# Minibinder mutations at the surface of phage baseplate assembly protein V

The target was phage baseplate assembly protein V from Oceanospirillales, and the sequence used may represent one domain of it.

Target sequence: MNQAYRLGELERRLNGMVMVGTILAVDHTSRKLRVQVGEIRTAWLAWPVEMGRNFRRWRPLREGQQVVLVSPSGDPAQAVIAGMLYSSALSAPSDNPDLDLVEFEDGARFQYDSAAHEYLSETGGSRITMDRDRILLSSNGSTLELDASGVKINGSSLTHNGTDVGDSHRHGGVASGSSNTDTPV

The site combined a helix near the target's N-terminus with a neighbouring surface of strands and loops. The binder was a 93-residue helical minibinder.

Starting design: GDEIEEVFNEMFDEFGFTDEQQKAVKDLLKNADFDDPDELLAVAAQALLLAVQNLVNSDDGSGYISEEEFEELKEFHQKLKKQLIKLFKKAQQ

Predicted structure:
Amino acid sequence: MNQAYRLGELERRLNGMVMVGTILAVDHTSRKLRVQVGEIRTAWLAWPVEMGRNFRRWRPLREGQQVVLVSPSGDPAQAVIAGMLYSSALSAPSDNPDLDLVEFEDGARFQYDSAAHEYLSETGGSRITMDRDRILLSSNGSTLELDASGVKINGSSLTHNGTDVGDSHRHGGVASGSSNTDTPV
Amino acid sequence: GDEIEEVFNEMFDEFGFTDEQQKAVKDLLKNADFDDPDELLAVAAQALLLAVQNLVNSDDGSGYISEEEFEELKEFHQKLKKQLIKLFKKAQQ
């Protein structure tokens, strides 16, 4: 009986001291998660956070993500996440070593490519790019491009407070005639 | 005894332990009081953490533990547990 208890405790601790598991559930209100390790489930555990001197990031881990757990006592309720891994279901979004990338489940992405020297931010039909020579804003057929040759604006209209100031604008207060105005100055 | 050394030697080969990593595990085992569960846990923790570290840092560049690697690790974890429990039981007799 006493030996059986000690043996059971050792076996439990041997199972739980170092574990690799998959996140089973996340509770955003308590800011905790549970991990499945084979047949066992951990208690609700805190996850690692990213924090600097002047900022905090909200980046909860998610179901299906692989983690490495350590528990010095062997108790899964006292486990700490020691590593965060991709998994077969949640693979790395890139193999490009020159990329700093955030990819979202809805297809949005933010990235910097240090080989192309390019920032990219993209959501659906909207895109912002910037490299050494050009800044381009593009959305659903409208563009604003800035480079050494100037600023180019293209789209179905260009307005100021609802008034057309683009290529179709008109001026009143003039009489009909055969002359054109001079070029802009 | 000899069975646990065989399990460790298989683990060292399978998971690419360096000579220094092997020595760290072997020294813990050599000096462990088998009637003290904390000392047996220290042996297990050292071996398993080094195996996980080597899998995560492996040359395939995946940065995660594949299903095949996880099953290999789980198998050796069970073999190691079985041998450490055997040593613990023997020390209590």
């Amino acid at each position: 009986m006493n030996q059986a208890y000690r043996l059971g405790e050792l076996e439990r601790r041997l199972n739980g001291m170092v574990m690799v598991g998959t996140i089973l559930a996340v509770d955003h209100t308590s800011r905790k998660l549970r991990v499945q390790v084979g047949e066992i489930r951990t208690a609700w555990l805190a996850w690692p956070v990213e924090m600097g001197r002047n900022f905090r990031r909200w980046r909860p881990l998610r179901e299906g993500q692989q983690v490495v757990l350590v528990s010095p006592s062997g108790d899964p309720a006292q486990a700490v996440i020691a590593g965060m891994l991709y998994s077969s279901a949640l693979s790395a979004p890139s193999d490009n070593p020159d990329l700093d990338l955030v990819e979202f489940e809805d297809g949005a992405r933010f990235q910097y490519d240090s080989a192309a020297h390019e920032y990219l931010s993209e959501t659906g039909g909207s895109r912002i790019t910037m490299d050494r020579d050009r800044i381009l804003l593009s959305s659903n057929g409208s563009t604003l491009e800035l480079d050494a040759s100037g600023v180019k604006i293209n789209g179905s209209s260009l307005t100021h407070n609802g008034t057309d100031v683009g290529d179709s604008h008109r001026h009143g207060g003039v009489a009909s005639g055969s002359s054109n105005t001079d070029t802009p100055v | 005894g000899d069975e646990i050394e065989e399990v460790f030697n298989e683990m060292f080969d399978e998971f690419g332990f360096t000579d220094e990593q092997q020595k760290a595990v072997k020294d813990l085992l050599k000096n462990a009081d088998f009637d003290d569960p904390d000392e047996l846990l220290a042996v297990a923790a050292q071996a398993l953490l080094l195996a996980v570290q080597n899998l995560v840092n492996s040359d395939d560049g995946s940065g995660y533990i594949s299903e095949e690697e996880f099953e290999e690790l789980k198998e050796f974890h069970q073999k190691l547990k079985k041998q450490l429990i055997k040593l613990f039981k023997k020390a209590q007799q």

All structures and changes in binding described here came from computation, not from measurement.

In the starting model, binder helices 3 and 4 lay against the target helix, meeting its nonpolar L7, L10, L14 and M17 and forming salt bridges along its charged edges. The loop between those binder helices reached toward the target's strands. A script chose the mutations, and each design was built on, and compared with, the best design so far.

## Charged residues along the target helix

The D38->E design was predicted to bind about as tightly as the starting design. In binder helix 3, D38 formed a salt bridge with target R13, and glutamate formed the same bridge. The long, flexible arginine could presumably meet a carboxylate at either distance. The mutation was not kept.

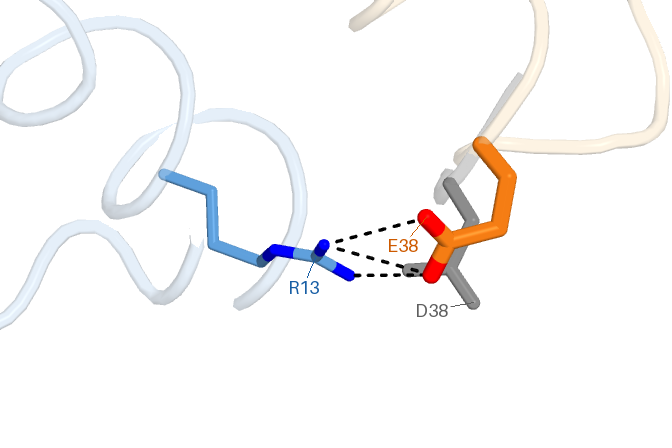
Binder D38->E beside target R13, with the old side chain in gray, the new one in orange and target residues in blue. These views use one predicted model apiece and draw its polar contacts as dashes; only those that persist from model to model count as bonds in the text.

K89->R likewise left predicted binding essentially unchanged. Near the end of binder helix 4, lysine and arginine both rested against target L7, probably through the hydrocarbon stretch that they share. Binder V52 lost contact with target V20, at no evident cost. The starting design remained the best design so far.

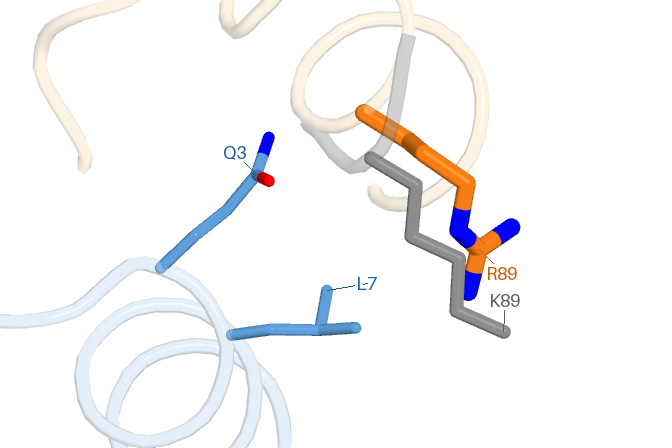
Binder K89->R with target Q3 and L7.

## The binder loop and the target strands

With Y64->M, the binder was predicted to bind much more tightly. Y64, in the loop between helices 3 and 4, had lain against target Y86, S87 and S88. The binder settled into a different position in the new model, and methionine occupied a patch formed by target P48, I81, A82 and G83. A flexible, nonpolar side chain plausibly suited this surface of small and hydrophobic residues.

Helix 3 changed partners as well. Binder A45 and L49 reached target P72, and binder L48 reached target M17, while binder L49, V52 and V56 left target V18, V20 and L85, respectively. The gain may therefore have reflected the whole rearrangement as well as the methionine's own contacts. This became the best design so far.

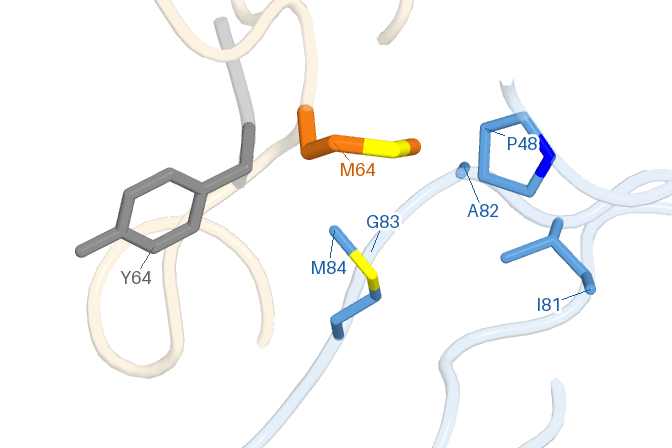
Binder Y64->M with target P48, I81, A82, G83 and M84, with the old binder superimposed on the new pose.

M64->W, at the same position, gave a design predicted to bind more weakly. Tryptophan retained the contacts with target P48, I81, A82 and G83 and added M84, so lost contacts did not account for the result. Since methionine outperformed both tyrosine and tryptophan, an adaptable chain may have fitted here better than a rigid ring. M64 was retained.

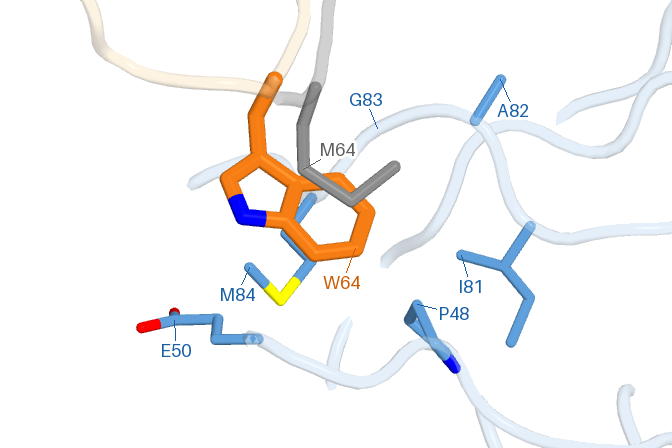
Binder M64->W with target P48, E50 and I81 through M84.

## The flanking helices and the loop backbone

The H77->K design was predicted to bind much more weakly. H77, in binder helix 4, hydrogen-bonded to the backbone of target L14 and lay against V18, at the end of the target helix. Lysine instead bonded to the backbone of target N15 and V18 and leaned on N15. Elsewhere, binder P37 lost target L10, and binder M64 lost target I81. The replacement hydrogen bonds apparently did not make up for the geometry that the compact histidine ring had provided, and H77 stayed.

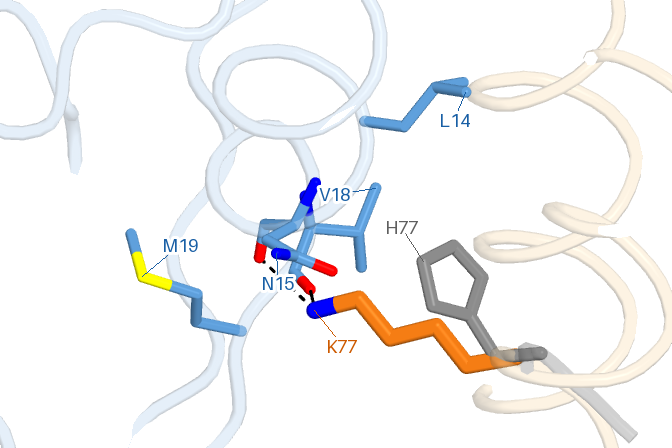
Binder H77->K with target L14, N15, V18 and M19, with the old binder overlaid on the new pose.

For A44->Y/K81->E, predicted binding was far weaker, and the binder could not be placed reliably. A44 in helix 3 had touched target M17, while K81 in helix 4 had lain along target L14 and hydrogen-bonded to N15. Tyrosine may have been too large for the space beside M17, and glutamate would have brought a negative charge near target E11. Either could have been responsible, and neither was carried forward.

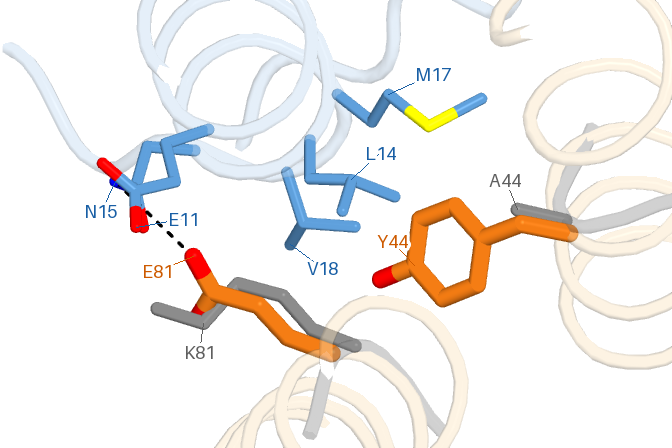
Binder A44->Y/K81->E with target E11, L14, N15, M17 and V18.

D35->H/K89->S was also predicted to bind much more weakly. D35, in the loop before binder helix 3, held target R6 through a backbone hydrogen bond and a salt bridge. Histidine preserved only the backbone bond. At position 89, the short serine hardly reached target L7, which lysine and arginine had both covered. Both losses were plausible causes, but their shares could not be separated. The pair was discarded.

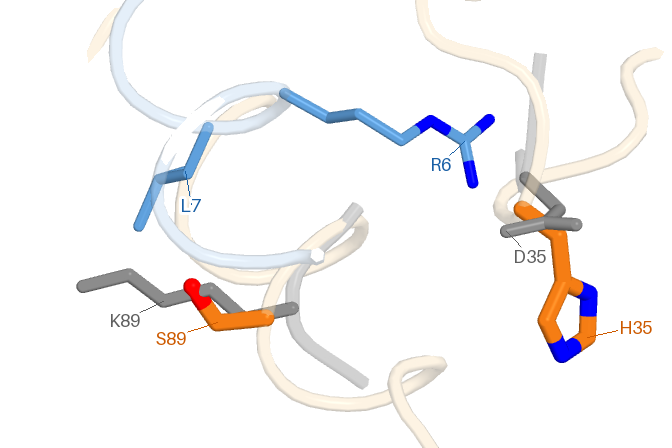
Binder D35->H/K89->S with target R6 and L7.

Introducing I65->Y produced a design expected to bind far more weakly. The backbone of I65, in the binder loop, hydrogen-bonded to the backbone of target A82. With tyrosine, that bond disappeared, the ring lay against target L85, and the binder moved. Binder I85 gained target L7, but binder M64 lost target P48 and I81, and binder P37 lost target L10. The larger side chain seemed to have pulled the loop away from its seat on the strand, so I65 was kept.

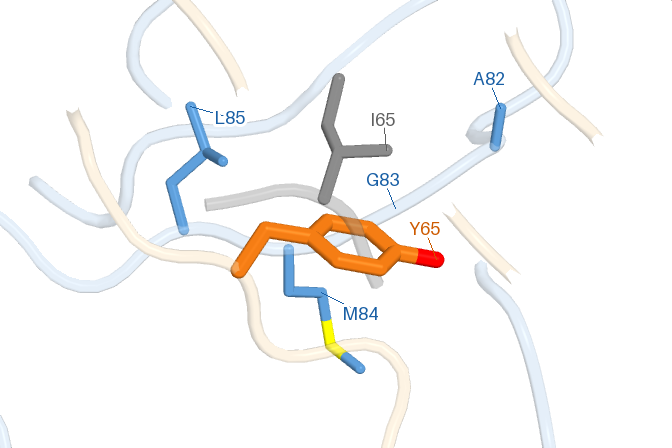
Binder I65->Y with target A82 through L85, with the old binder superimposed on the new pose.

## The core around target L10, L14, M17 and V18

A45->P was predicted to make the binder bind more weakly. Like alanine, proline at this helix 3 position touched target P72. Binder P37 gained target R6, but binder L41 lost target M17. Proline cannot donate a backbone hydrogen bond and tends to bend a helix, which may have disturbed L41 one turn away. The mutation was not adopted.

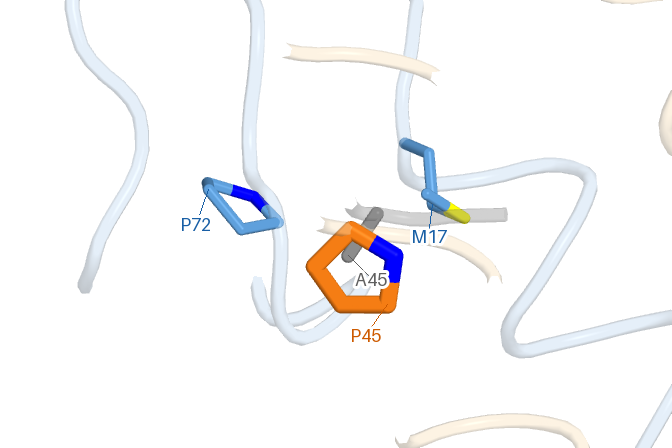
Binder A45->P with target M17 and P72.

The H77->T design was predicted to bind more weakly. Threonine only grazed target L14 and V18, and the hydrogen bond to the L14 backbone was gone. Binder F70 gained target M19 and binder I85 gained target L7, while binder L41 lost target M17. With threonine apparently too short and lysine bonding elsewhere, histidine seemed to have the appropriate reach and shape, and it was again retained.

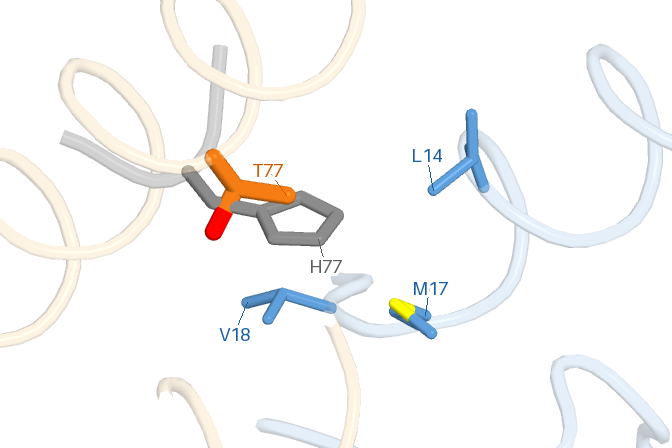
Binder H77->T with target L14, M17 and V18.

With L40->F, the design was predicted to bind far more weakly, and no dependable arrangement of the complex emerged. L40, in helix 3, had made only glancing contact with target L10, so its direct contacts did little to explain so large an effect. The aromatic ring may have disturbed the binder's own packing next to the interface. Leucine stayed.

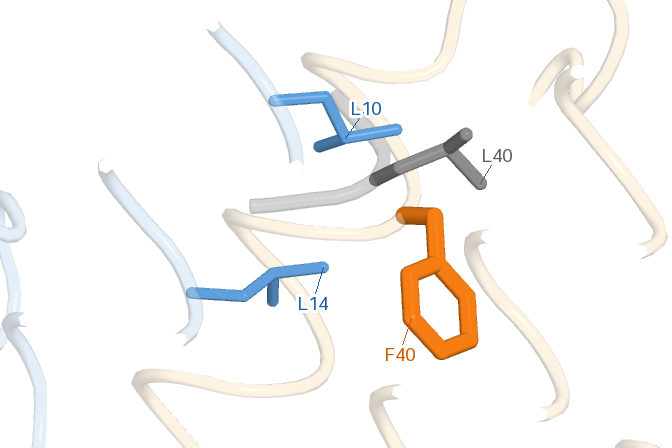
Binder L40->F with target L10 and L14, with the variant superimposed on the earlier design's pose.

Combining L41->N/L84->F gave much weaker predicted binding. L41 sat at the centre of helix 3's binding face, against target L10, R13, L14 and M17. The polar asparagine kept R13 and M17 but lost both leucines. In helix 4, F84 met target L14 more fully than L84 had, although its neighbour, binder I85, lost that contact. Removing a central hydrophobic side chain was a likely cause, but the phenylalanine could also have contributed. Neither mutation was kept.

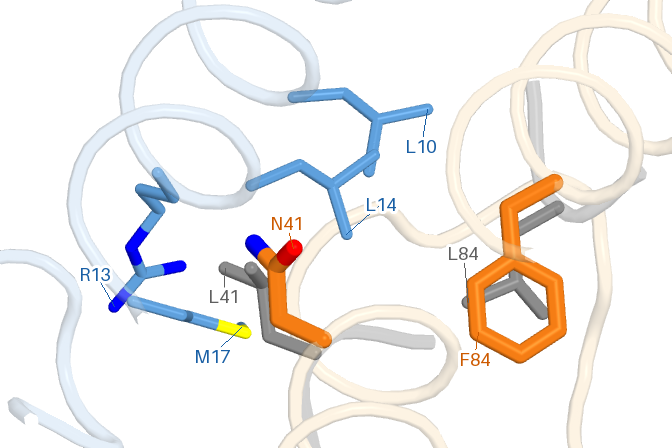
Binder L41->N/L84->F with target L10, R13, L14 and M17.

The A44->E design was expected to bind much more weakly. Alanine had touched target M17, and glutamate extended to target L14 as well. That extra reach placed a carboxylate among nonpolar side chains, where shedding water without a charged partner would be costly. Together with the tyrosine-containing design, this suggested that position 44 suited a small nonpolar residue. Alanine was retained.

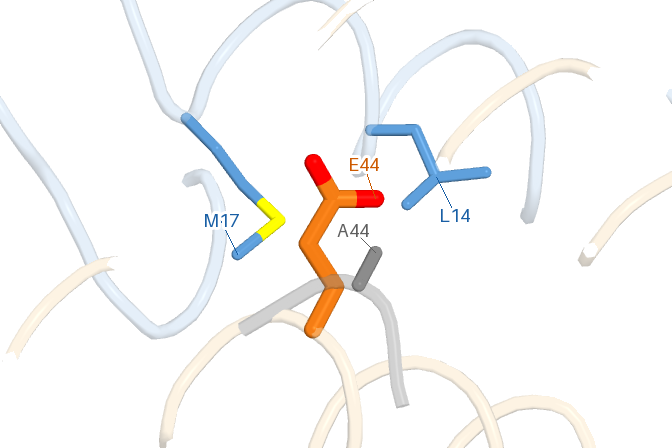
Binder A44->E with target L14 and M17.

L48->I yielded a design predicted to bind more tightly. In helix 3, leucine had contacted target M17, V18 and V70, whereas isoleucine contacted V18 alone in this model. Binder L73, from helix 4, also came into contact with V18. The branch near isoleucine's backbone may have allowed the two helices to close more snugly around that valine, although the contacts did not fully explain the gain. This design, carrying M64 and I48, became the best design so far.

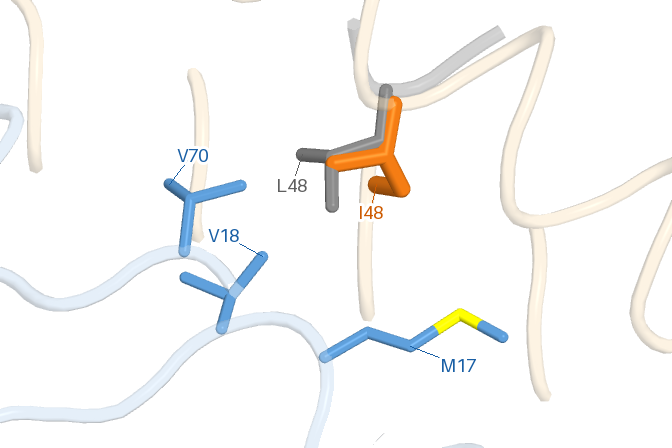
Binder L48->I with target M17, V18 and V70.

## Contacts spanning the helix and the strands

L40->F/I65->M was predicted to bind much more weakly. L40 now lay properly against target L10, which phenylalanine only brushed. M65 preserved the backbone hydrogen bond to target A82 and rested on that residue, but gave up the contact that I65 made with target V68. The salt bridge from binder D35 to target R6 was lost, as were the contacts of binder L73 with target V18 and binder K81 with target N15. L40->F had been strongly unfavorable alone in an earlier background, so methionine's own effect remained uncertain. Both mutations were dropped.

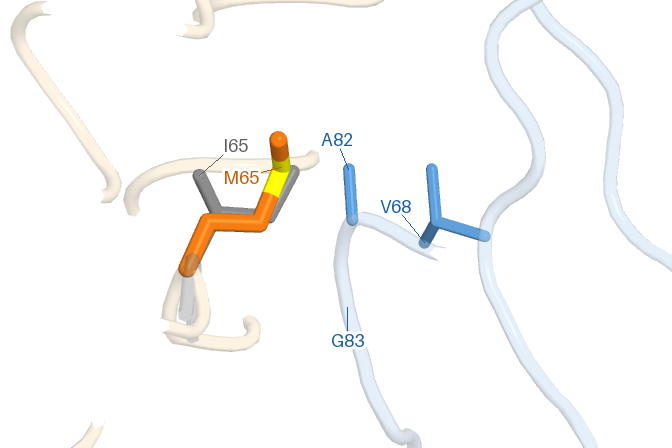
Binder I65->M with target V68, A82 and G83.

For F70->L/H77->D, the prediction was again much weaker binding, and the binder's position could not be established. In helix 4, F70 had covered target V20 and V68, while H77 had bonded to the target L14 backbone and touched N15 and V18. Leucine would offer less surface to the valines, and a charged aspartate cannot donate a hydrogen bond to a backbone carbonyl. The latter fitted the earlier results at position 77, but neither mutation was tested alone, and neither was kept.

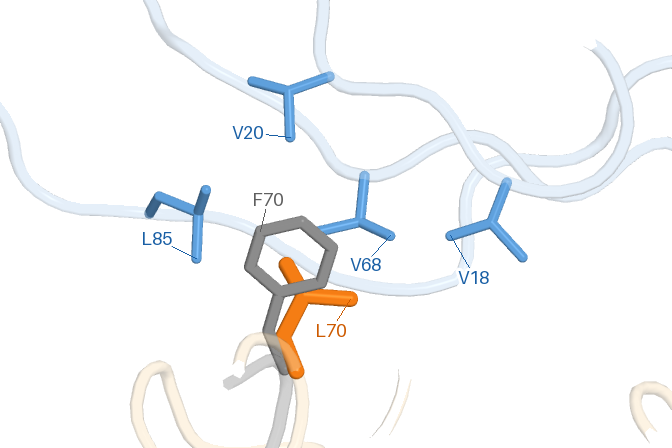
Binder F70->L with target V18, V20, V68 and L85, with the variant overlaid on the earlier design's pose.

The A45->G/F88->Y design was predicted to bind more tightly. In helix 4, F88 had lain against target R6, L7 and L10. Tyrosine preserved the contacts with both leucines and added a hydrogen bond to R6, a plausible benefit where a hydrophobic surface met a polar edge. In helix 3, A45 had touched target P72, whereas glycine only skimmed P72 and M17. Glycine may have eased the approach of the helix or simply been tolerated, so the gain could not be assigned to either mutation. Both were carried forward.

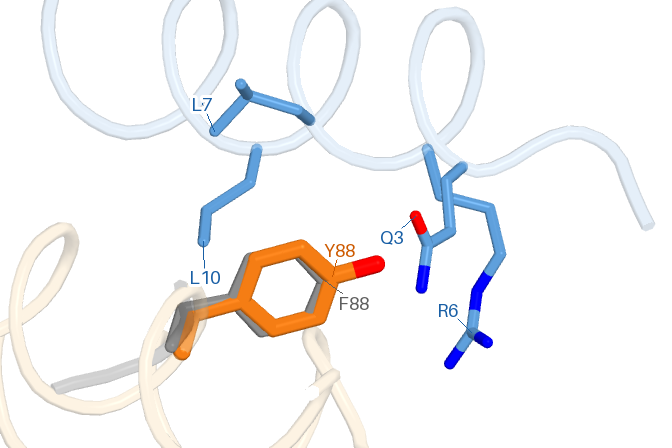
Binder F88->Y with target Q3, R6, L7 and L10.

## The assembled interface

The best design overall carried A45->G/L48->I/Y64->M/F88->Y. It was predicted to bind much more tightly than the starting design, and its interface was modelled with confidence.

Final design: GDEIEEVFNEMFDEFGFTDEQQKAVKDLLKNADFDDPDELLAVAGQAILLAVQNLVNSDDGSGMISEEEFEELKEFHQKLKKQLIKLYKKAQQ

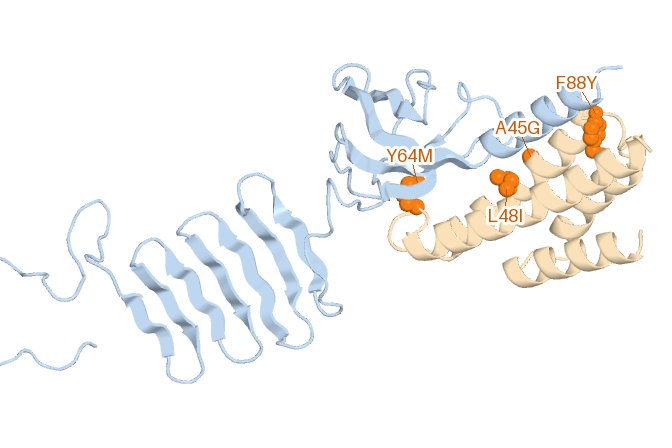
The final complex, with the target in pale blue, the binder in pale orange and the side chains that differ from the start as orange spheres.

Along the target helix, the predictions favored a nonpolar core with polar partners at its edges. Binder L41 covered target L10, L14 and M17, supported by leucine at 40, a small alanine at 44 and isoleucine at 48 beside target V18. Aspartate at 35 paired with target R6, and either acidic residue at 38 served for target R13. Histidine at 77 and lysine at 81 supplied hydrogen bonds to the target L14 backbone and N15, respectively. Tyrosine at 88, favored together with glycine at 45, covered target L7 and L10 while bonding to R6, and either lysine or arginine at 89 reached L7.

On the strands, the predictions favored a flexible methionine at binder position 64 against target P48 and I81 through M84. Beside it, isoleucine at 65 maintained the backbone bond to target A82, and phenylalanine at 70 covered target V20, V68 and L85.

The predictions disfavored aromatic rings at binder positions 40, 64 and 65, a negative charge at 44, proline at 45 and every replacement tried for H77. Changes to D35, L41, F70 and K81 were unfavorable in combination with other mutations, which made the case for preserving them less direct. Touching more target residues was not enough in itself, as W64 and E44 showed, and the better designs appeared to be those whose side chains matched the shape and polarity of the local surface.